Our target was the damage-inducible protein DinB from Pseudomonadota, with this sequence: MLTRYNAWANHRLFNLLASLPPGEPSAKRVTGFGSMVNTLNHAYVVDIIWKAHLESRPHGFTSRITEVEPLLPELREAQTAVDRWYIDYALMLTEQAHDEAIPFKFVDGGAGIMTRGEMLLHVVNHKTYHRGYVADLLYQIGSRPPVMDLPVFLRDGERRA

Our starting binder was a nanobody of 124 residues: QVQLVESGGGLVQAGDSLRVSCAGSGFTFSVDPMGWFRQAPGKEREFVASILAIFIKNYADSVRGRFTISRDNAESMMYLQMNSLKPEDTAVYYCAARVFLPRRGGPGRTSDYWGQGTQVTVSS

The site lay mostly on the target's helices. At one end, the binder's CDR2 loop set Phe55 against target Tyr44, Pro70, Glu74, Leu75 and Ala78. At the other, CDR3 set Phe100 against target Glu55, Trp85 and Tyr89, then reached on toward target Met92. Between them, like charges met: binder Asp32 sat near target Glu55, and binder Arg98 near Arg57 in a target loop. I'll number residues sequentially along each chain, without an antibody scheme. Every structure and outcome here was computed, with no binding experiment behind it.

Trial 1 changed aspartate 32 to glycine in CDR1 and phenylalanine 55 to valine in CDR2. Carrying both, the binder was predicted to bind far more weakly than the running best, our starting design. No reliable pose emerged. Glycine removed the negative charge near target Glu55, but valine was probably too small to cover the ring's patch around target Tyr44 and Leu75. Either mutation could have contributed.

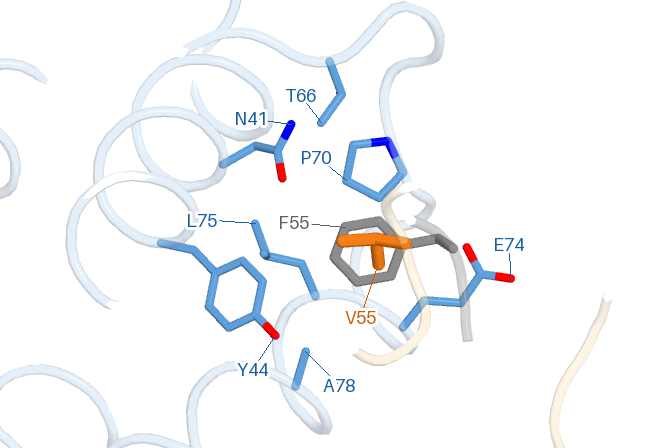
Phenylalanine 55 to valine, with the old side chain gray, the new one orange, and target residues including Tyr44, Pro70 and Leu75 blue. In every panel, a dashed line is a polar contact in that particular model; some don't hold up in repeat predictions, and the text doesn't count them.

Here's the takeaway for trial 2, proline 33 to histidine in CDR1 with threonine 110 to glutamate in CDR3: predicted binding deteriorated. The proline had rested on target Arg57, while the threonine grazed target Glu55 and Arg57. The variant couldn't be placed with confidence, so a looser CDR1 and repulsion from Glu55 remained only possibilities.

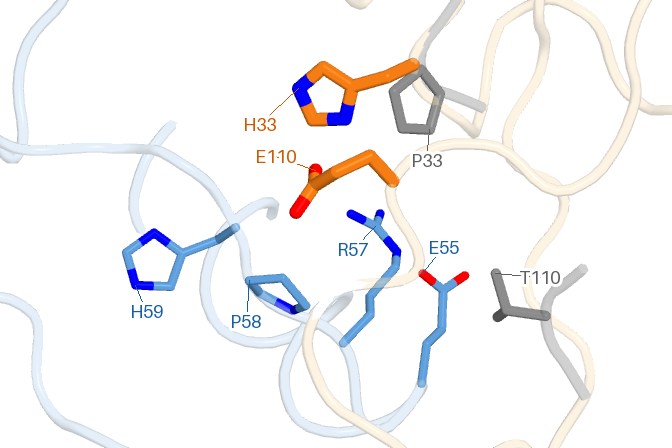
Proline 33 to histidine and threonine 110 to glutamate, laid onto the earlier pose beside target Glu55 and Arg57.

With the running best as the baseline, trial 3, phenylalanine 100 to isoleucine and glycine 106 to threonine in CDR3, kept predicted affinity about level. The pose shifted, however. Binder Ile100 met target Pro58, away from the aromatic patch, and binder Thr106 found no lasting partner. Contacts from binder Pro33, Ile56 and Pro107 were lost, while binder Arg98 gained a salt bridge to target Glu55, perhaps in compensation. Neither mutation was kept.

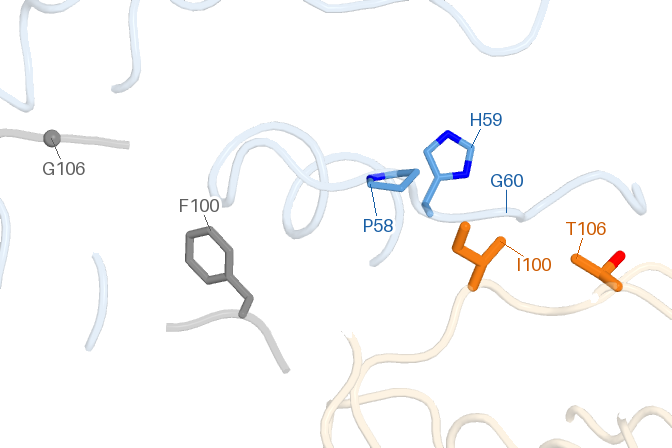
Phenylalanine 100 to isoleucine and glycine 106 to threonine, with the old binder laid onto the new pose near target Pro58, His59 and Gly60.

In trial 4, proline 33 to methionine and proline 102 to glycine rendered the binder, by prediction, far less potent at binding than the running best. These CDR1 and CDR3 prolines had touched target Arg57 and Met92, respectively. Proline restricts the backbone, so replacing both may have loosened the loops, though there was no dependable pose to check.

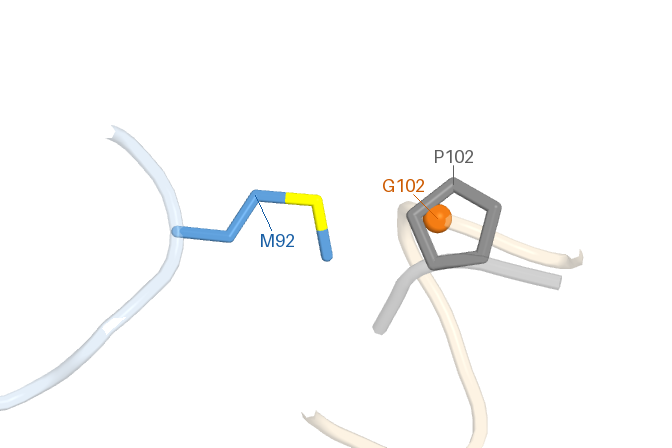
Proline 102 to glycine beside target Met92.

Trial 5 changed leucine 52 to arginine in CDR2 and phenylalanine 100 to leucine in CDR3. What followed for modelled binding was impairment, with the pose unresolved. A charged side chain had replaced the nonpolar partner of target Ile48, and the ring facing target Trp85 and Tyr89 was gone. Both were plausible costs.

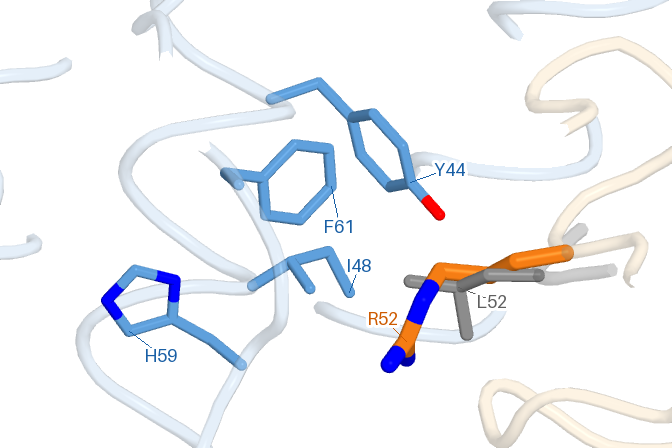
Leucine 52 to arginine among target Tyr44, Ile48, His59 and Phe61.

Carrying arginine 98 to aspartate in CDR3, the binder of trial 6 formed a weaker predicted interaction than the running best. You might have expected a charge reversal beside target Arg57 to help. But the binder's arginine had also lain against that residue, and aspartate may have been too short and polar there, or uncomfortable near target Glu55. No trustworthy pose was available to settle it.

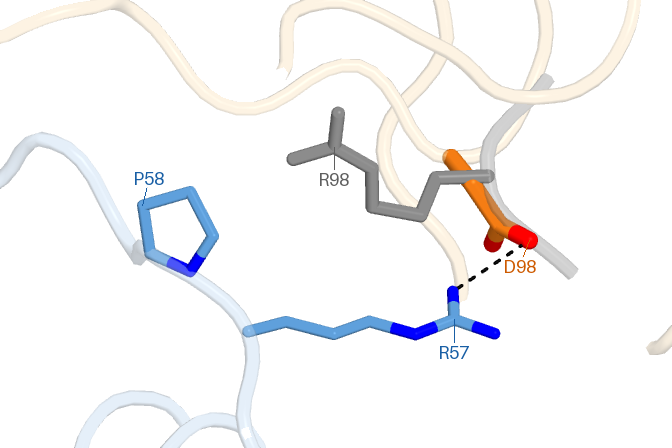
Arginine 98 to aspartate next to target Arg57 and Pro58.

The takeaway for trial 7, threonine 110 to alanine alone, was that computed binding deteriorated. This CDR3 threonine had only brushed target Glu55 and Arg57, and the variant's placement was uncertain, so the contacts explained little. Its hydroxyl or its branched shape may have mattered.

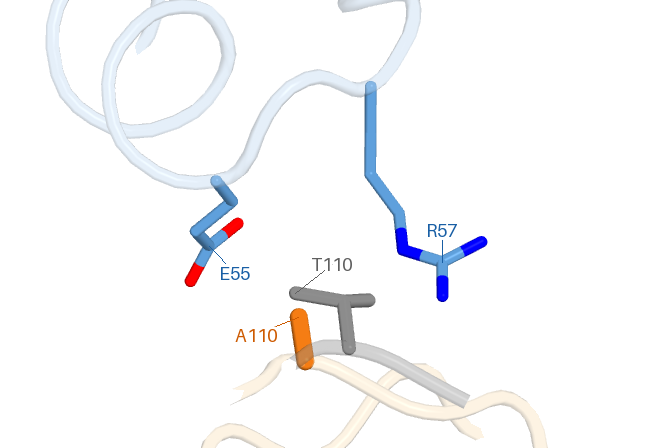
Threonine 110 to alanine near target Glu55 and Arg57.

Against the running best, trial 8, glycine 106 to leucine with proline 107 to leucine, lowered predicted affinity sharply. In this stretch of CDR3, the glycine had skimmed target Met92 and Leu93, and the proline had leaned on target Arg116. No convincing pose remained. Glycine and proline often shape turns, and the leucines may have disrupted one.

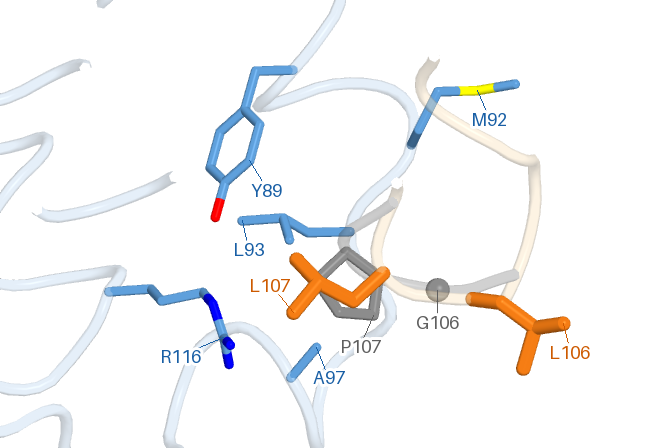
Glycine 106 and proline 107, each to leucine, near target Met92, Leu93 and Arg116.

Trial 9, proline 33 to methionine with phenylalanine 55 to leucine, was predicted to leave the binder less potent at binding than the running best. Leucine kept the CDR2 position hydrophobic but lacked the flat ring that had met target Tyr44 and its neighbours. CDR1 also gave up the proline beside target Arg57. With paired mutations and no firm pose, the costs couldn't be separated.

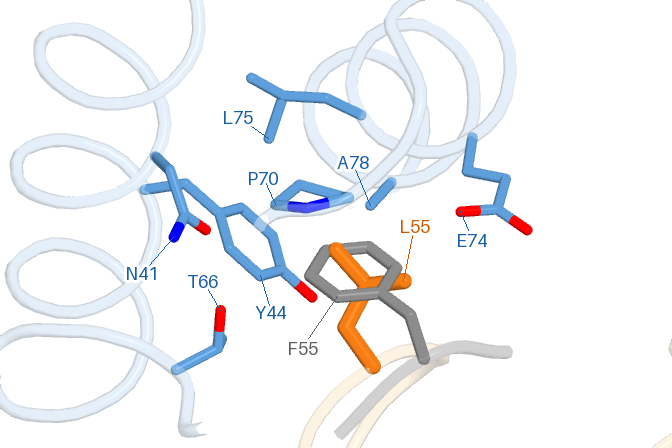
Phenylalanine 55 to leucine among target Tyr44, Pro70, Glu74, Leu75 and Ala78.

In trial 10, CDR3 was changed by glycine 105 to leucine and glycine 106 to isoleucine. What followed was impaired predicted binding. Both glycines had lain lightly against target Met92. The variant had no clear placement, but I'd infer that this stretch valued backbone freedom over hydrophobic bulk.

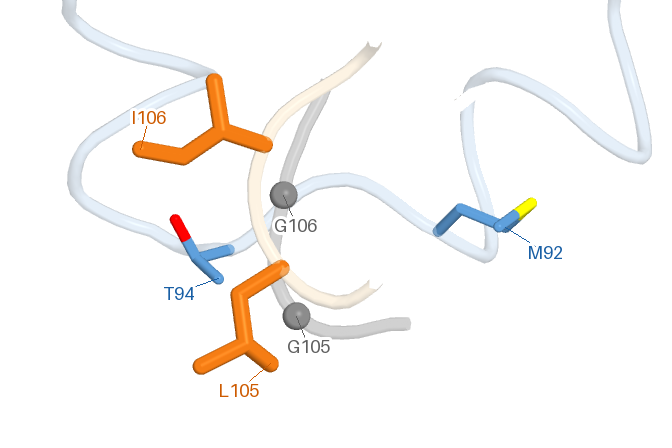
Glycine 105 to leucine and glycine 106 to isoleucine beside target Met92 and Thr94.

Carrying phenylalanine 100 to tyrosine, the binder of trial 11 formed a stronger predicted interaction than the running best, and took its place. The CDR3 ring still lay against target Glu55, Trp85 and Tyr89. Elsewhere, binder Thr110 gained a hydrogen bond to target Glu55, and binder Pro33 left target Arg57. Tyrosine preserved the aromatic face, and its hydroxyl may have suited the patch's polar edge.

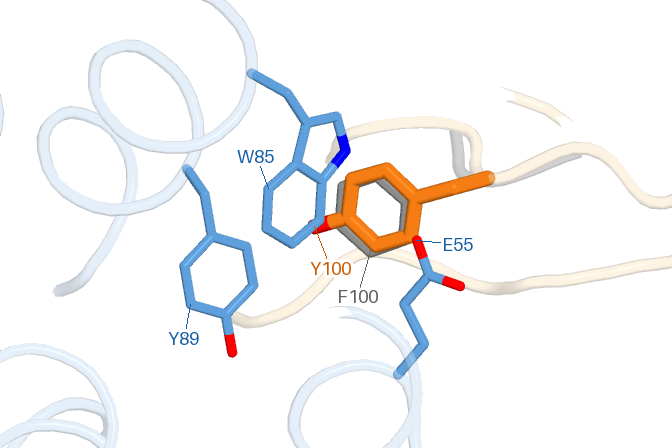
Phenylalanine 100 to tyrosine with target Glu55, Trp85 and Tyr89.

Here's the takeaway for trial 12, proline 102 to phenylalanine on that Tyr100 design: predicted binding deteriorated. By then this CDR3 proline had no persistent target contact, and the phenylalanine found none either. The pose moved, with binder Arg98 forming a salt bridge to target Glu55 and binder Tyr100 leaving target Glu55, Trp85 and Tyr89 for Pro58. Losing that packing probably outweighed the bridge.

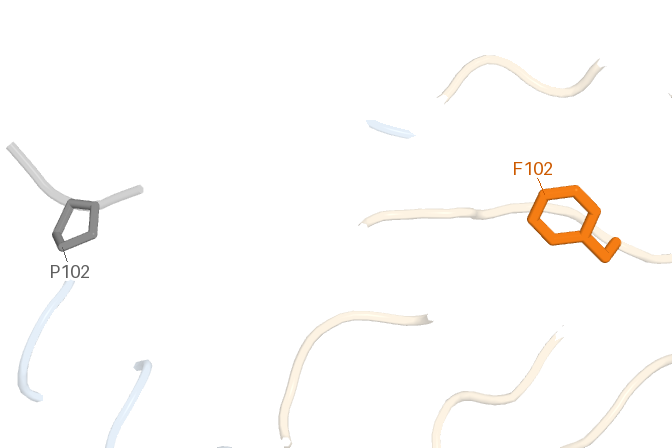
Proline 102 to phenylalanine, with the old binder laid onto the new pose and no target residue close enough to draw.

With the running best as the baseline, trial 13, serine 30 to asparagine in CDR1 and arginine 98 to leucine in CDR3, raised predicted affinity. Both were carried forward. Binder Asn30 settled against target Ala81, which the serine had hardly reached. Binder Leu98 only grazed target Arg57, while binder Pro33 regained its contact there. Removing a positive charge beside Arg57 plausibly helped, but neither mutation was tested alone.

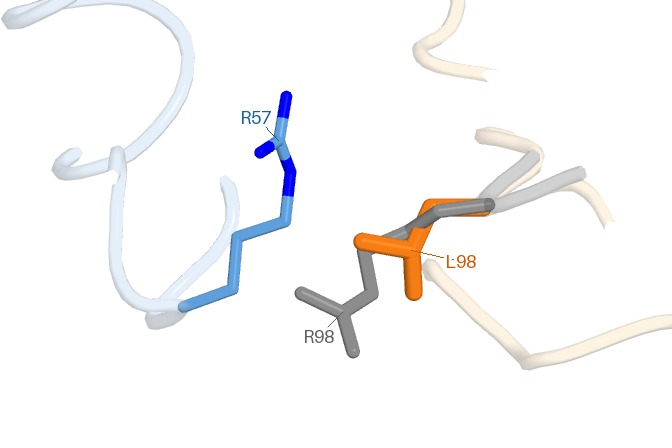
Arginine 98 to leucine beside target Arg57.

In trial 14, proline 102 to phenylalanine, now alongside Asn30 and Leu98, rendered the binder more potent in predicted binding, and joined the running best. This time the ring lay along a target helix, against Trp85, Asp88 and Tyr89. Binder Gly105 gained a hydrogen bond to target Met92, backbone to backbone, although binder Pro33 again left target Arg57. So the same mutation gave opposite outcomes in different backgrounds. One reading is that, without binder Arg98, no salt bridge from that position could support the shifted pose.

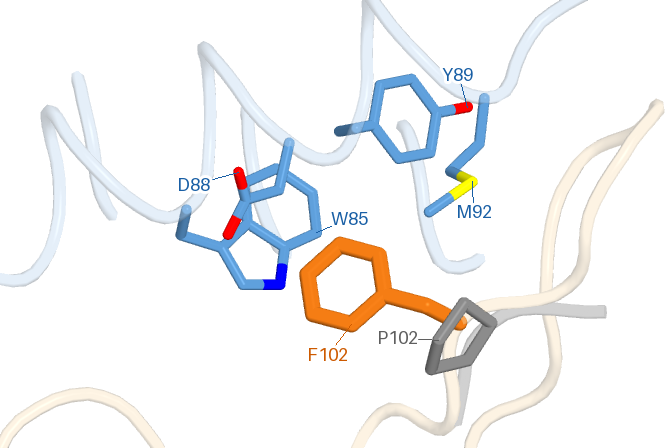
Proline 102 to phenylalanine with target Trp85, Asp88, Tyr89 and Met92.

Trial 15 changed isoleucine 54 to threonine in CDR2 and serine 111 to glutamate in CDR3. What followed for computed binding was enhancement, and both were kept. Where isoleucine had simply rested against target Glu74, threonine made a hydrogen bond, a natural pairing of hydroxyl and carboxylate. Binder position 111 had no regular contact before or after. The new bond was the visible explanation, though the glutamate could have contributed indirectly.

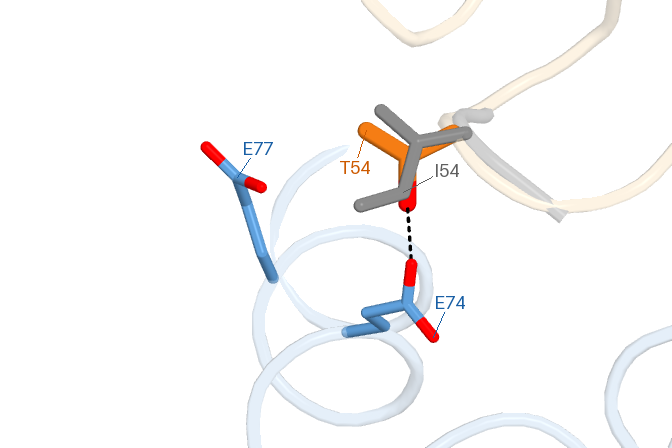
Isoleucine 54 to threonine near target Glu74 and Glu77.

Carrying leucine 52 to arginine as its only new mutation, the binder of trial 16 formed a far weaker predicted interaction than the running best, with no credible pose. This isolated one of the mutations from trial 5. The CDR2 leucine had nestled against target Ile48, and a long, charged side chain probably fitted poorly on that nonpolar surface.

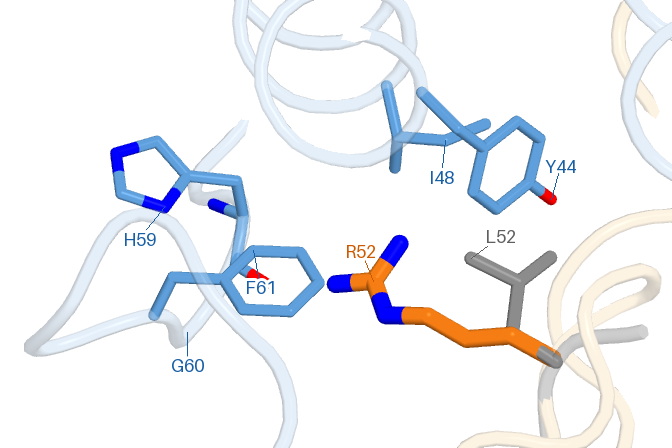
Leucine 52 to arginine, laid onto the earlier pose near target Tyr44, Ile48 and Phe61.

The takeaway for trial 17, phenylalanine 102 to leucine with glycine 105 to alanine in CDR3, was that predicted binding deteriorated greatly. The phenylalanine had by then spanned target Trp85, Asp88, Tyr89 and Met92, whereas leucine reached only Asp88. Alanine lost the glycine's backbone hydrogen bond and merely brushed target Met92 and Thr94. Both losses may have counted.

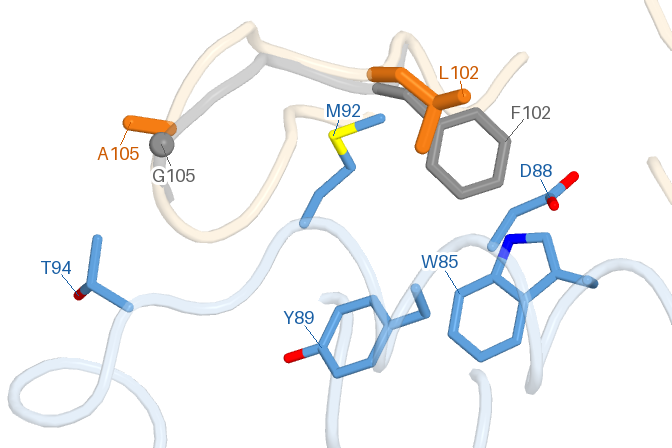
Phenylalanine 102 to leucine and glycine 105 to alanine with target Trp85, Asp88, Tyr89, Met92 and Thr94.

Relative to the running best, trial 18, threonine 110 to tyrosine in CDR3, lowered predicted affinity. The ring lay against target Glu55 and Arg57, but the threonine's hydrogen bond to Glu55 disappeared. Since alanine had also fared worse here, the position seemed to favor a hydroxyl held close to the backbone.

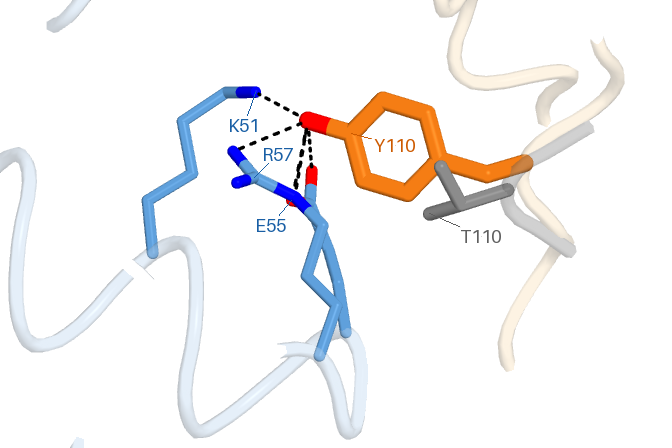
Threonine 110 to tyrosine near target Lys51, Glu55 and Arg57.

The overall best was therefore the design from trial 15, predicted to bind far better than the start, with a confidently modelled interface. It carried Asn30, Thr54, Leu98, Tyr100, Phe102 and Glu111, giving this sequence: QVQLVESGGGLVQAGDSLRVSCAGSGFTFNVDPMGWFRQAPGKEREFVASILATFIKNYADSVRGRFTISRDNAESMMYLQMNSLKPEDTAVYYCAALVYLFRRGGPGRTEDYWGQGTQVTVSS

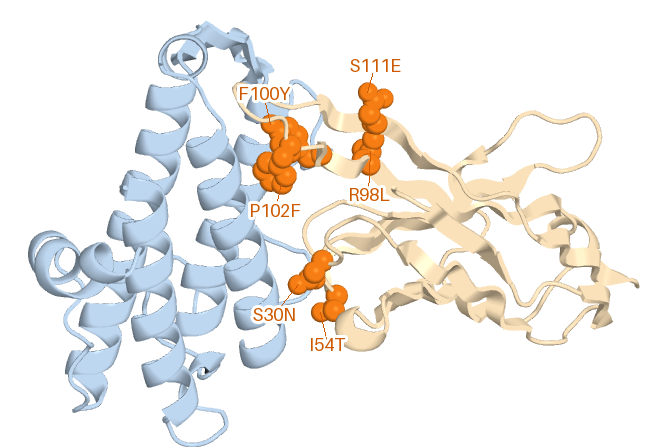
The whole final complex, with the target pale blue, the binder pale orange, and side chains that differ from the start as orange spheres.

So what did this target want from a binder? The predictions favored aromatic rings at both ends of the site: binder Phe55 on the patch around target Tyr44 and Leu75, and binder Tyr100 and Phe102 on target Trp85 and Tyr89. Phe102 helped only once Asn30 and the uncharged Leu98 were in the binder. They also favored a nonpolar leucine at binder position 52 against target Ile48, and short hydroxyl side chains at binder positions 54 and 110, bonding to target Glu74 and Glu55.

In the final model, binder Gly105 and Gly106 made backbone hydrogen bonds with target Met92, and binder Pro107 met target Leu93 and Arg116. In CDR1, Asn30 bonded to the backbone of target Glu77, Val31 covered the surface around target Ala81 and Trp85, and Asp32 formed a salt bridge with target Lys51.

The predictions argued against arginine at binder position 52, aspartate at 98, and alanine or tyrosine at 110. Less firmly, because those mutations came in pairs, they argued against replacing the binder's Pro33, trading its rings at 55 and 102 for aliphatic side chains, or adding bulk to its glycine and proline stretch from 105 to 107.